# Editing a nanobody against ribosomal protein uS17

The starting design is a nanobody that rests its third binding loop, CDR3, against the strands of small ribosomal subunit protein uS17.

Target: MRAVVVGNEVIEPPQKEDCGDKKCPFHGDVTVRGQLMVGRVVSDRMQRTVVVAREAARYVPKYKRYMRVTYKIHAHNPPCVNAHAGDVVLLGETRKLAKTVNFVVLKVIKKAKEGEQ

Starting nanobody: QVQLVESGGGSVQAGGSLRLSCAASGTTSSIKYMGWFRQAPGKEREGVAALFTGDGITYYADSVKGRFTVSLDNAKNTVYLQMNSLKPEDTALYYCAAVSYYISEYLDPELWNYWGQGTQVTVSA

Here is the predicted structure of the unmutated complex.
């Protein structure tokens, strides 16, 4: 098991025991390089893969206004992190882990709300 | 890591102005956003203004738009908050903050990972 280091940021593994996932950045053979970004998990229906949404404002010249644009990212979800729909997560950029997956979930920053209005 | 040191707080009468400064030191090349948050007694910390260090695009809370301006001096790694037309409700402890990853909710304090100790701003009626 190992910490993930990207630039000057250090993310500690969520558990010491090997999670058995070769695509895990803490226990497997995956290096996190490039960008770190935060998003909300919108789907966790797939095994060890989540869909994460990010929103950004982008100027659209046709409409002469800023519009909210949602970007969906498919990320590997190691069992030791085990993010779920609704969670706010930190993603790290990786090599292609699957056809559409080049990010991995590193950490759950905010767990999905429960019993809150 | 990153250290943040605020200055420029103080007392002023309503309608007045103050300029806050925040100097960043340490591994500042990793900083993606810098910004200002505030916390009034009995209230939760709230976002005031944020700036993307790459191209200088700024974000403001609705309550301060048109009155406050955030800016960055890249050469000094220093972010400023110019506060004009101050109101008693602007009274709070103001924190400088920074974050080293890309975020989408720029004024959500839970997403920011470096914080200063805060500087008090008091606005008298």
């Amino acid at each position: 098991m190992r910490a993930v280091v990207v630039g000057n940021e250090v993310i500690e593994p969520p558990q010491k025991e090997d999670c058995g996932d070769k695509k895990c950045p803490f226990h497997g053979d995956v290096t996190v390089r490039g960008q770190l970004m935060v998003g909300r998990v919108v789907s966790d229906r797939m095994q060890r893969t989540v869909v994460v949404a990010r929103e950004a404002a982008r100027y659209v010249p046709k409409y002469k206004r800023y519009m909210r644009v949602t970007y969906k990212i498919h990320a590997h979800n190691p069992p030791c992190v085990n993010a779920h729909a609704g969670d706010v997560v930190l993603l790290g950029e990786t090599r292609k882990l699957a056809k559409t997956v080049n990010f991995v979930v590193l950490k759950v920053i905010k767990k999905a709300k429960e019993g809150e209005q | 890591q990153v250290q943040l040191v605020e200055s420029g707080g103080g007392s002023v009468q309503a309608g007045g102005s103050l300029r806050l400064s925040c100097a960043a030191s340490g591994t500042t090349s990793s900083i993606k956003y810098m910004g200002w948050f505030r916390q009034a007694p009995g209230k939760e910390r709230e976002g005031v203004a944020a700036l993307f260090t790459g191209d200088g695009i700024t974000y403001y809370a609705d309550s301060v738009k048109g009155r406050f301006t955030v800016s960055l001096d890249n050469a000094k790694n220093t972010v400023y908050l110019q506060m004009n037309s101050l109101k008693p409700e602007d009274t709070a402890l103001y924190y400088c903050a920074a974050v080293s990853y890309y975020i989408s909710e720029y004024l959500d304090p839970e997403l920011w990972n470096y914080w200063g100790q805060g500087t008090q701003v008091t606005v008298s009626a």

Nanobody numbering is sequential along the chain. Every structure and binding effect here is computed, not measured.

Binder Y101 packs against target L36, V38 and L90, while binder Y102 pairs its backbone with target L36 and V38. Binder S100, N113 and Y114 hydrogen-bond to target E9, and binder D108 and E110 form salt bridges with target K110.

All edits lie in CDR3. Each mutant is compared with the parent sequence, the best design so far, which stays unless replaced.

## Y102→M

Problem: Can methionine stand in for this tyrosine?

Solution: Computed binding goes down, and the model cannot place the mutant reliably. The tyrosine packed against target Q35 and M37, so its ring may steady the neighbouring backbone pairing better than a flexible chain.

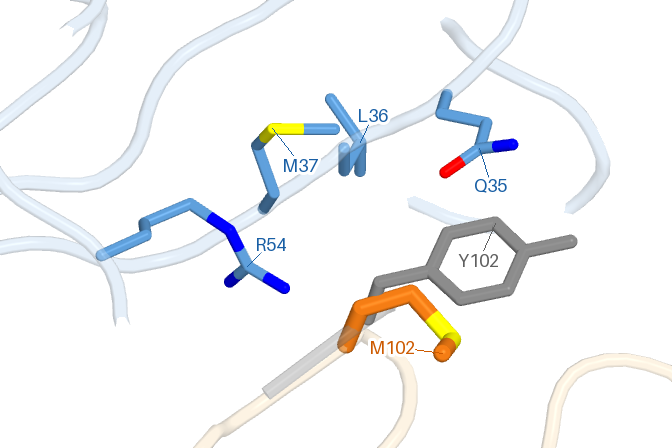
Y102→M near target Q35, L36, M37 and R54, with the old side chain gray, the new orange and target residues blue. Only one of the repeated predictions is pictured each time, with dashes for its possible hydrogen bonds; the description keeps to bonds found in a majority of the models.

## Y101→F + S104→G

Problem: What follows from removing these hydroxyls?

Solution: The predicted effect is negative, with no dependable pose. Phenylalanine could still cover target L36, V38 and L90, but glycine lacks the hydroxyl that bonded to target E55's backbone and may loosen the loop. Either edit could be responsible.

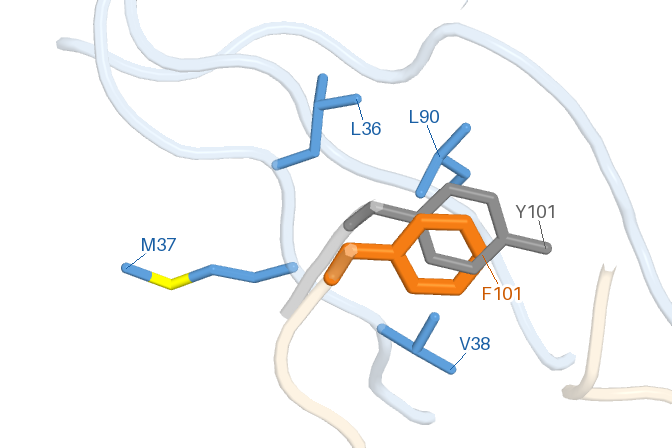
Y101→F beside target L36, M37, V38 and L90.

## V99→M + E105→S

Problem: How do a longer hydrophobic residue and a smaller polar one fare?

Solution: Computed binding goes up sharply, making this the parent sequence. Binder M99 reaches target V38, where valine had no steady contact. Binder S105 hydrogen-bonds to target E55, whereas glutamate only grazed target R40. Added packing and removal of a like charge near E55 may both help.

The pose shifts: binder Y101 replaces S100 at target E9, binder S104 pairs backbones with target V38, and binder T27 leaves target N8.

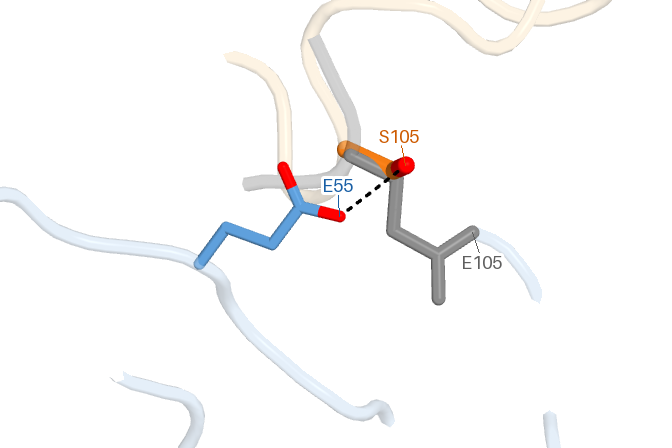
E105→S beside target E55, with the old binder laid onto the new pose.

## Y101→S + S104→N

Problem: What happens when one residue shrinks and another grows?

Solution: Predicted binding is greatly reduced, and placement becomes uncertain. Serine probably cannot span target E9, L36, V38 and L90 as tyrosine did. Asparagine may crowd the spot where binder S104 paired with the backbones of target V38 and E55.

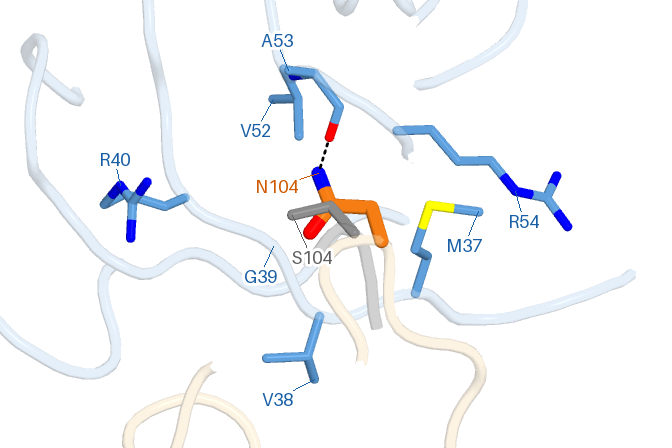
S104→N among target M37, V38, R40, A53 and R54.

## I103→L

Problem: Does moving a side-chain branch matter?

Solution: The mutant comes out far behind in the prediction, without a trustworthy pose. Isoleucine only brushed target M37 and V38, so the contacts do not explain this.

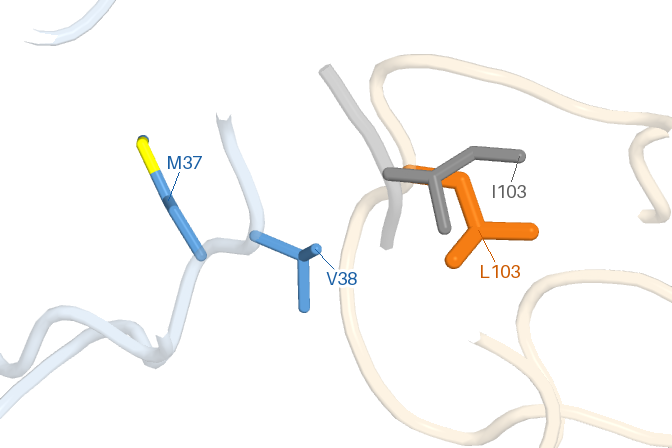
I103→L beside target M37 and V38.

## Y101→F + Y106→W

Problem: Can other aromatic rings replace these tyrosines?

Solution: This mutant is predicted to bind more weakly. Binder F101 loses the hydrogen bond to target E9 and the packing against target L90. Binder W106 only skims target E55, which tyrosine packed against and hydrogen-bonded. Both losses may count.

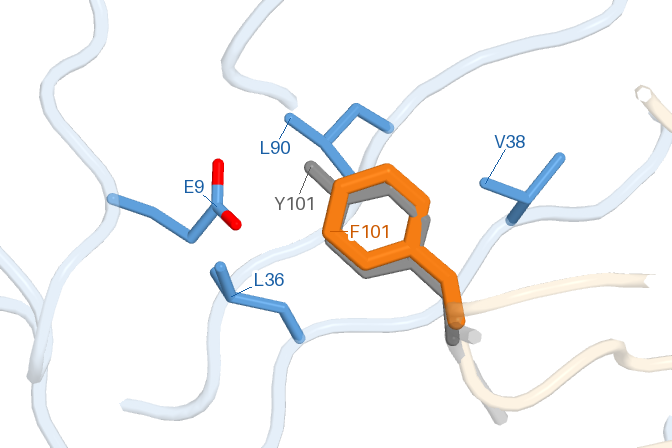
Y101→F beside target E9, L36, V38 and L90.

## E110→D + N113→Q

Problem: What comes of shortening an acid and lengthening an amide?

Solution: Predicted binding is improved, and the parent sequence takes both edits. Binder D110 keeps glutamate's contacts and adds salt bridges to target R40 and K110. Binder Y102 regains backbone pairing with target L36. Neither amide at binder 113 makes steady contact, so aspartate is the likelier contributor, though it is not tested alone.

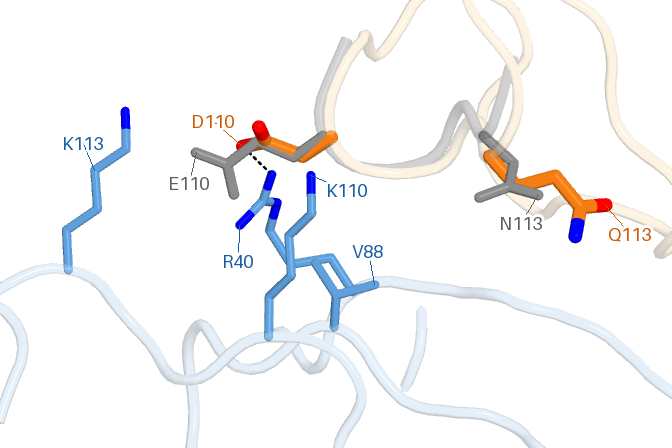
E110→D + N113→Q with target R40, V88, K110 and K113.

## Y101→R

Problem: Can a positive charge replace this ring?

Solution: Predicted binding is about unchanged, so tyrosine stays. Arginine forms a salt bridge with target E9 and still packs against target V38 and L90. That may offset losing its packing on target L36 and binder Y102's backbone bond there.

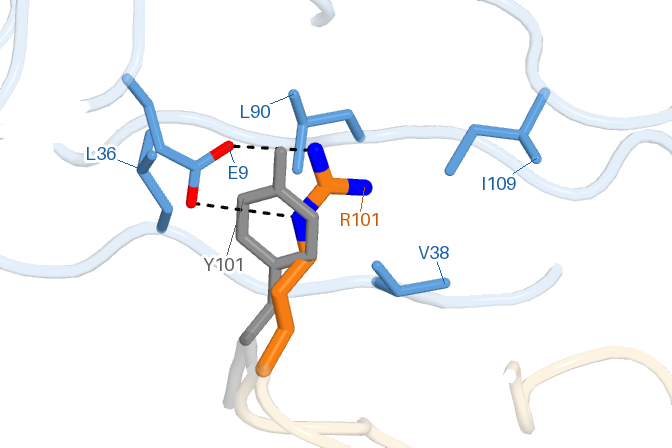
Y101→R beside target E9, L36, V38 and L90.

## M99→I + D110→E

Problem: How does a branched residue fare alongside a longer acid?

Solution: Computed binding goes down steeply, leaving the pose unresolved. Isoleucine may miss target V38, as valine did, and glutamate may fit less well between target R40 and K110.

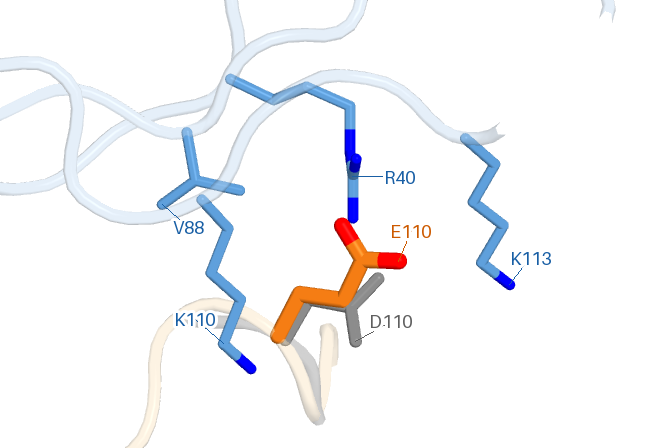
D110→E near target R40 and K110, with the mutant laid onto the earlier pose.

## S105→N + L111→F

Problem: What does extra bulk do here?

Solution: The prediction puts this mutant behind. Binder N105 loses serine's hydrogen bond to target E55. Binder F111 adds target R40 to leucine's contacts with target V38, G39 and V88, but the pose shifts. Binder Y101 loses its bond to target E9, and binder Y102 its hold on target Q35 and L36, perhaps outweighing the added packing.

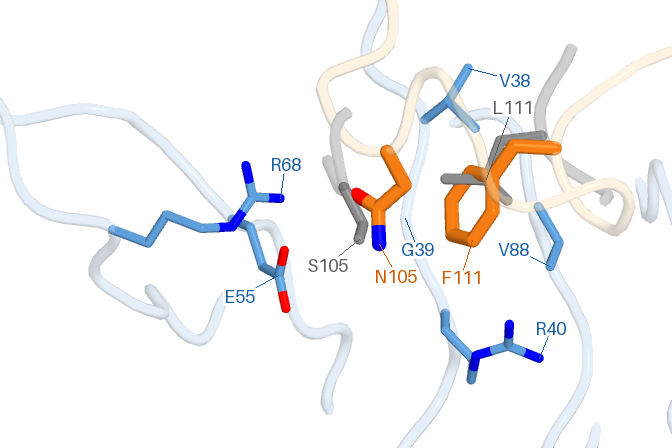
S105→N + L111→F with target V38, R40, E55, R68 and V88.

## Y106→R + D110→E

Problem: How does arginine fare with the longer acid?

Solution: The predicted effect is strongly negative. Binder R106 still bonds to target E55's backbone but loses tyrosine's packing and approaches target R54, a like charge. Binder E110 bridges to target K110 but no longer R40, and binder Y102 loses its bond to target L36. Repulsion and lost bonds may both contribute.

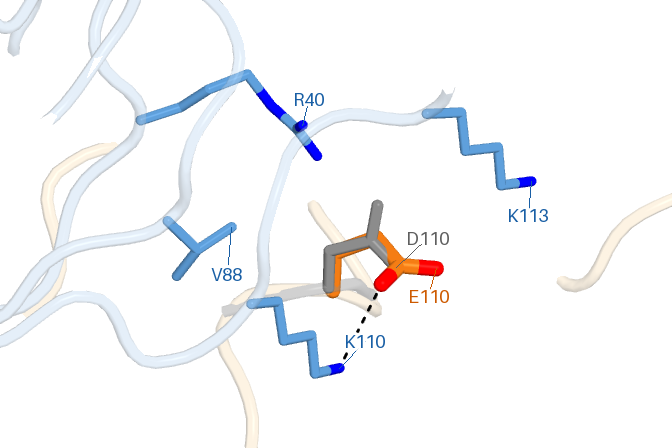
D110→E near target R40, V88 and K110.

## Y106→F

Problem: Does this tyrosine need its hydroxyl?

Solution: Computed binding holds roughly level, and tyrosine is retained. Phenylalanine still packs against target E55 and hydrogen-bonds to it through the binder backbone, suggesting the hydroxyl is dispensable.

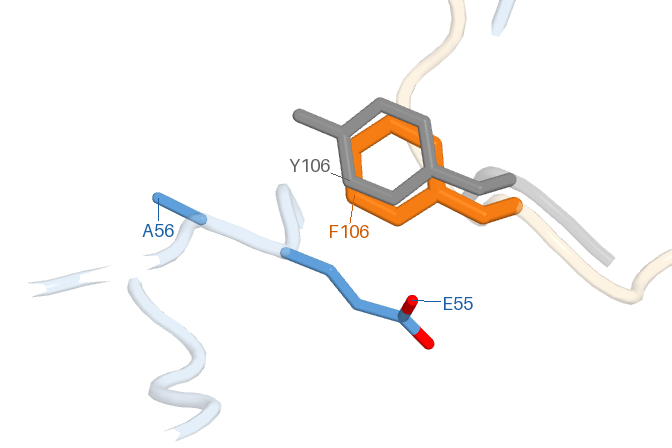
Y106→F beside target E55 and A56.

## Y101→W

Problem: What does a larger ring do at this position?

Solution: Predicted binding falls a long way, and no reliable pose emerges. Tryptophan's wide, rigid ring may not fit against target L36, V38 and L90 while reaching target E9, as tyrosine does.

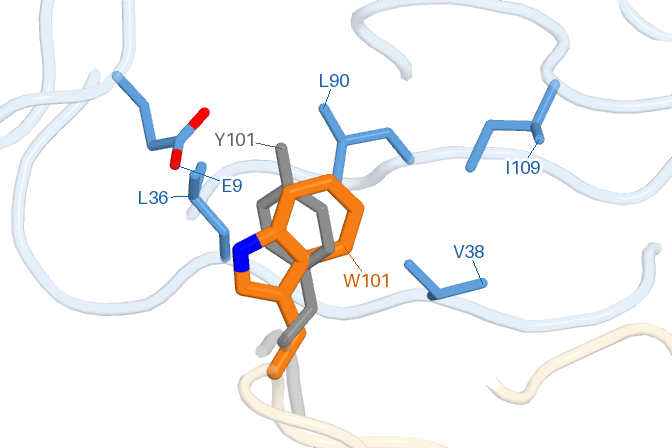
Y101→W beside target E9, L36, V38 and L90.

## D108→S + L111→R

Problem: What if the loop becomes more positive?

Solution: The mutant is predicted to bind much more weakly, with its position uncertain. Serine cannot keep aspartate's salt bridge to target R40. Arginine puts charge where leucine covered target V38, G39 and V88, probably a poor match.

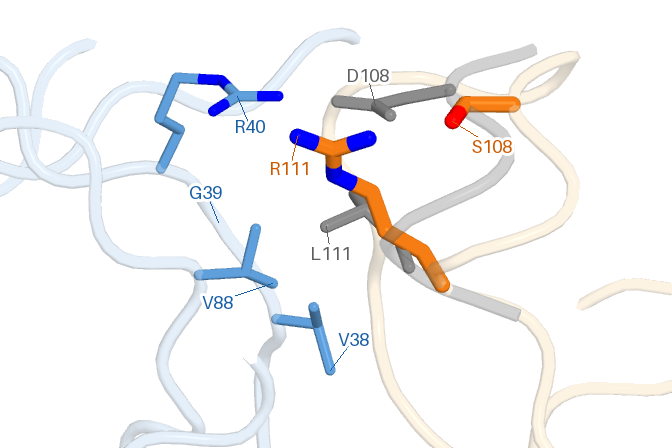
D108→S + L111→R with target V38, G39, R40 and V88.

## M99→R + S105→E

Problem: How do opposite charges fare at these positions?

Solution: Computed binding drops heavily, and the binder docks differently. Binder R99 has no steady contact where methionine packed against target V38. Binder E105 trades serine's bond to target E55 for a salt bridge with target R40, apparently too little compensation.

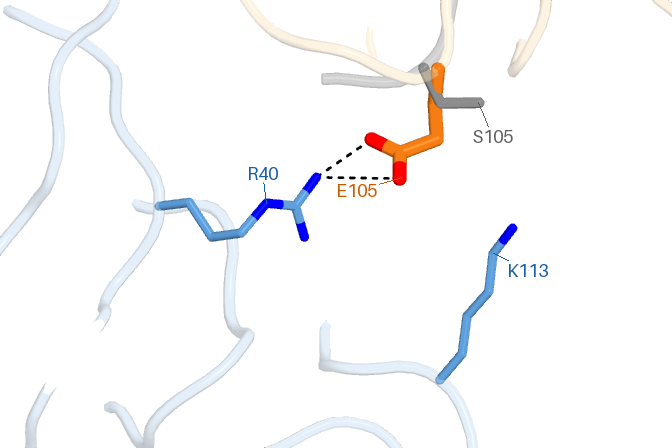
S105→E near target R40 and K113, with the old binder laid onto the new pose.

## Y101→V + S104→Y

Problem: Can the tyrosine move along the loop?

Solution: The predicted effect is very negative, and the model settles on no clear pose. Valine cannot hydrogen-bond to target E9. Tyrosine may be too large where serine nestled against target R54 and bonded to target A53's backbone.

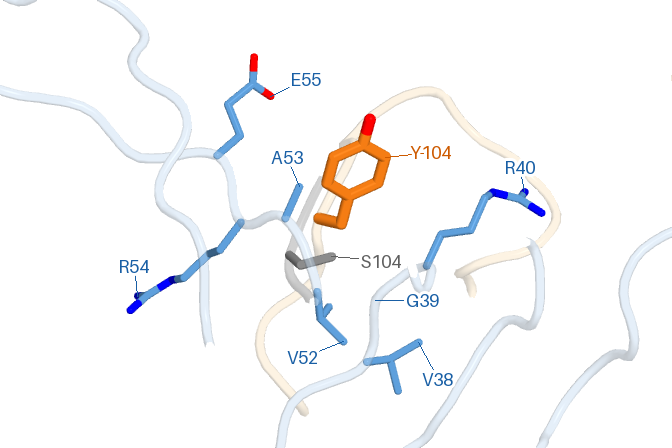
S104→Y among target V38, V52, A53, R54 and E55.

## I103→L

Problem: How does this edit fare with binder D110 and Q113 present?

Solution: It comes out ahead in the prediction and joins the parent sequence. Leucine, like isoleucine, only brushes target M37 and V38, but binder S104 gains packing on M37 and a hydrogen bond to V38's backbone. The benefit may be indirect, and the earlier loss suggests it depends on the surrounding sequence.

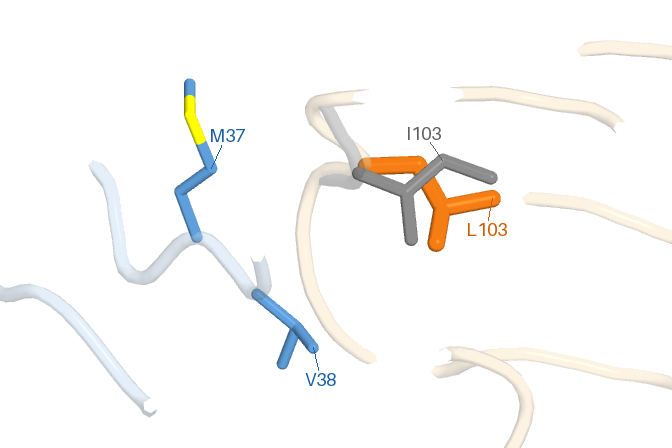
I103→L beside target M37 and V38.

## What this target wants

The best design carries V99→M + I103→L + E105→S + E110→D + N113→Q. It is predicted to bind far more tightly than the start, in a confidently modelled pose.

Final nanobody: QVQLVESGGGSVQAGGSLRLSCAASGTTSSIKYMGWFRQAPGKEREGVAALFTGDGITYYADSVKGRFTVSLDNAKNTVYLQMNSLKPEDTALYYCAAMSYYLSSYLDPDLWQYWGQGTQVTVSA

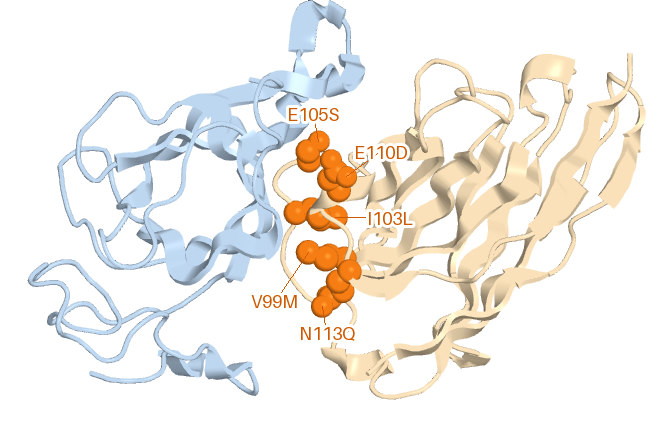
The final complex, with the target pale blue, the binder pale orange and changed side chains as orange spheres.

The predictions favor hydrophobic cover around target V38, supplied by binder M99, Y101 and L111. Binder 101 also needs to reach target E9, with tyrosine or arginine. They favor tyrosine at binder 102 and a small serine at 104, where the backbones pair.

Near target E55, they favor serine at binder 105 and tyrosine or phenylalanine at 106. Aspartates at binder 108 and 110 complement target R40 and K110, and leucine at binder 103 helps only in the later sequence.

Avoid methionine at binder 102 and tryptophan at 101. Bulk at 104 and arginine at 99, 106 or 111 also look unfavorable, although those were tested only alongside other edits.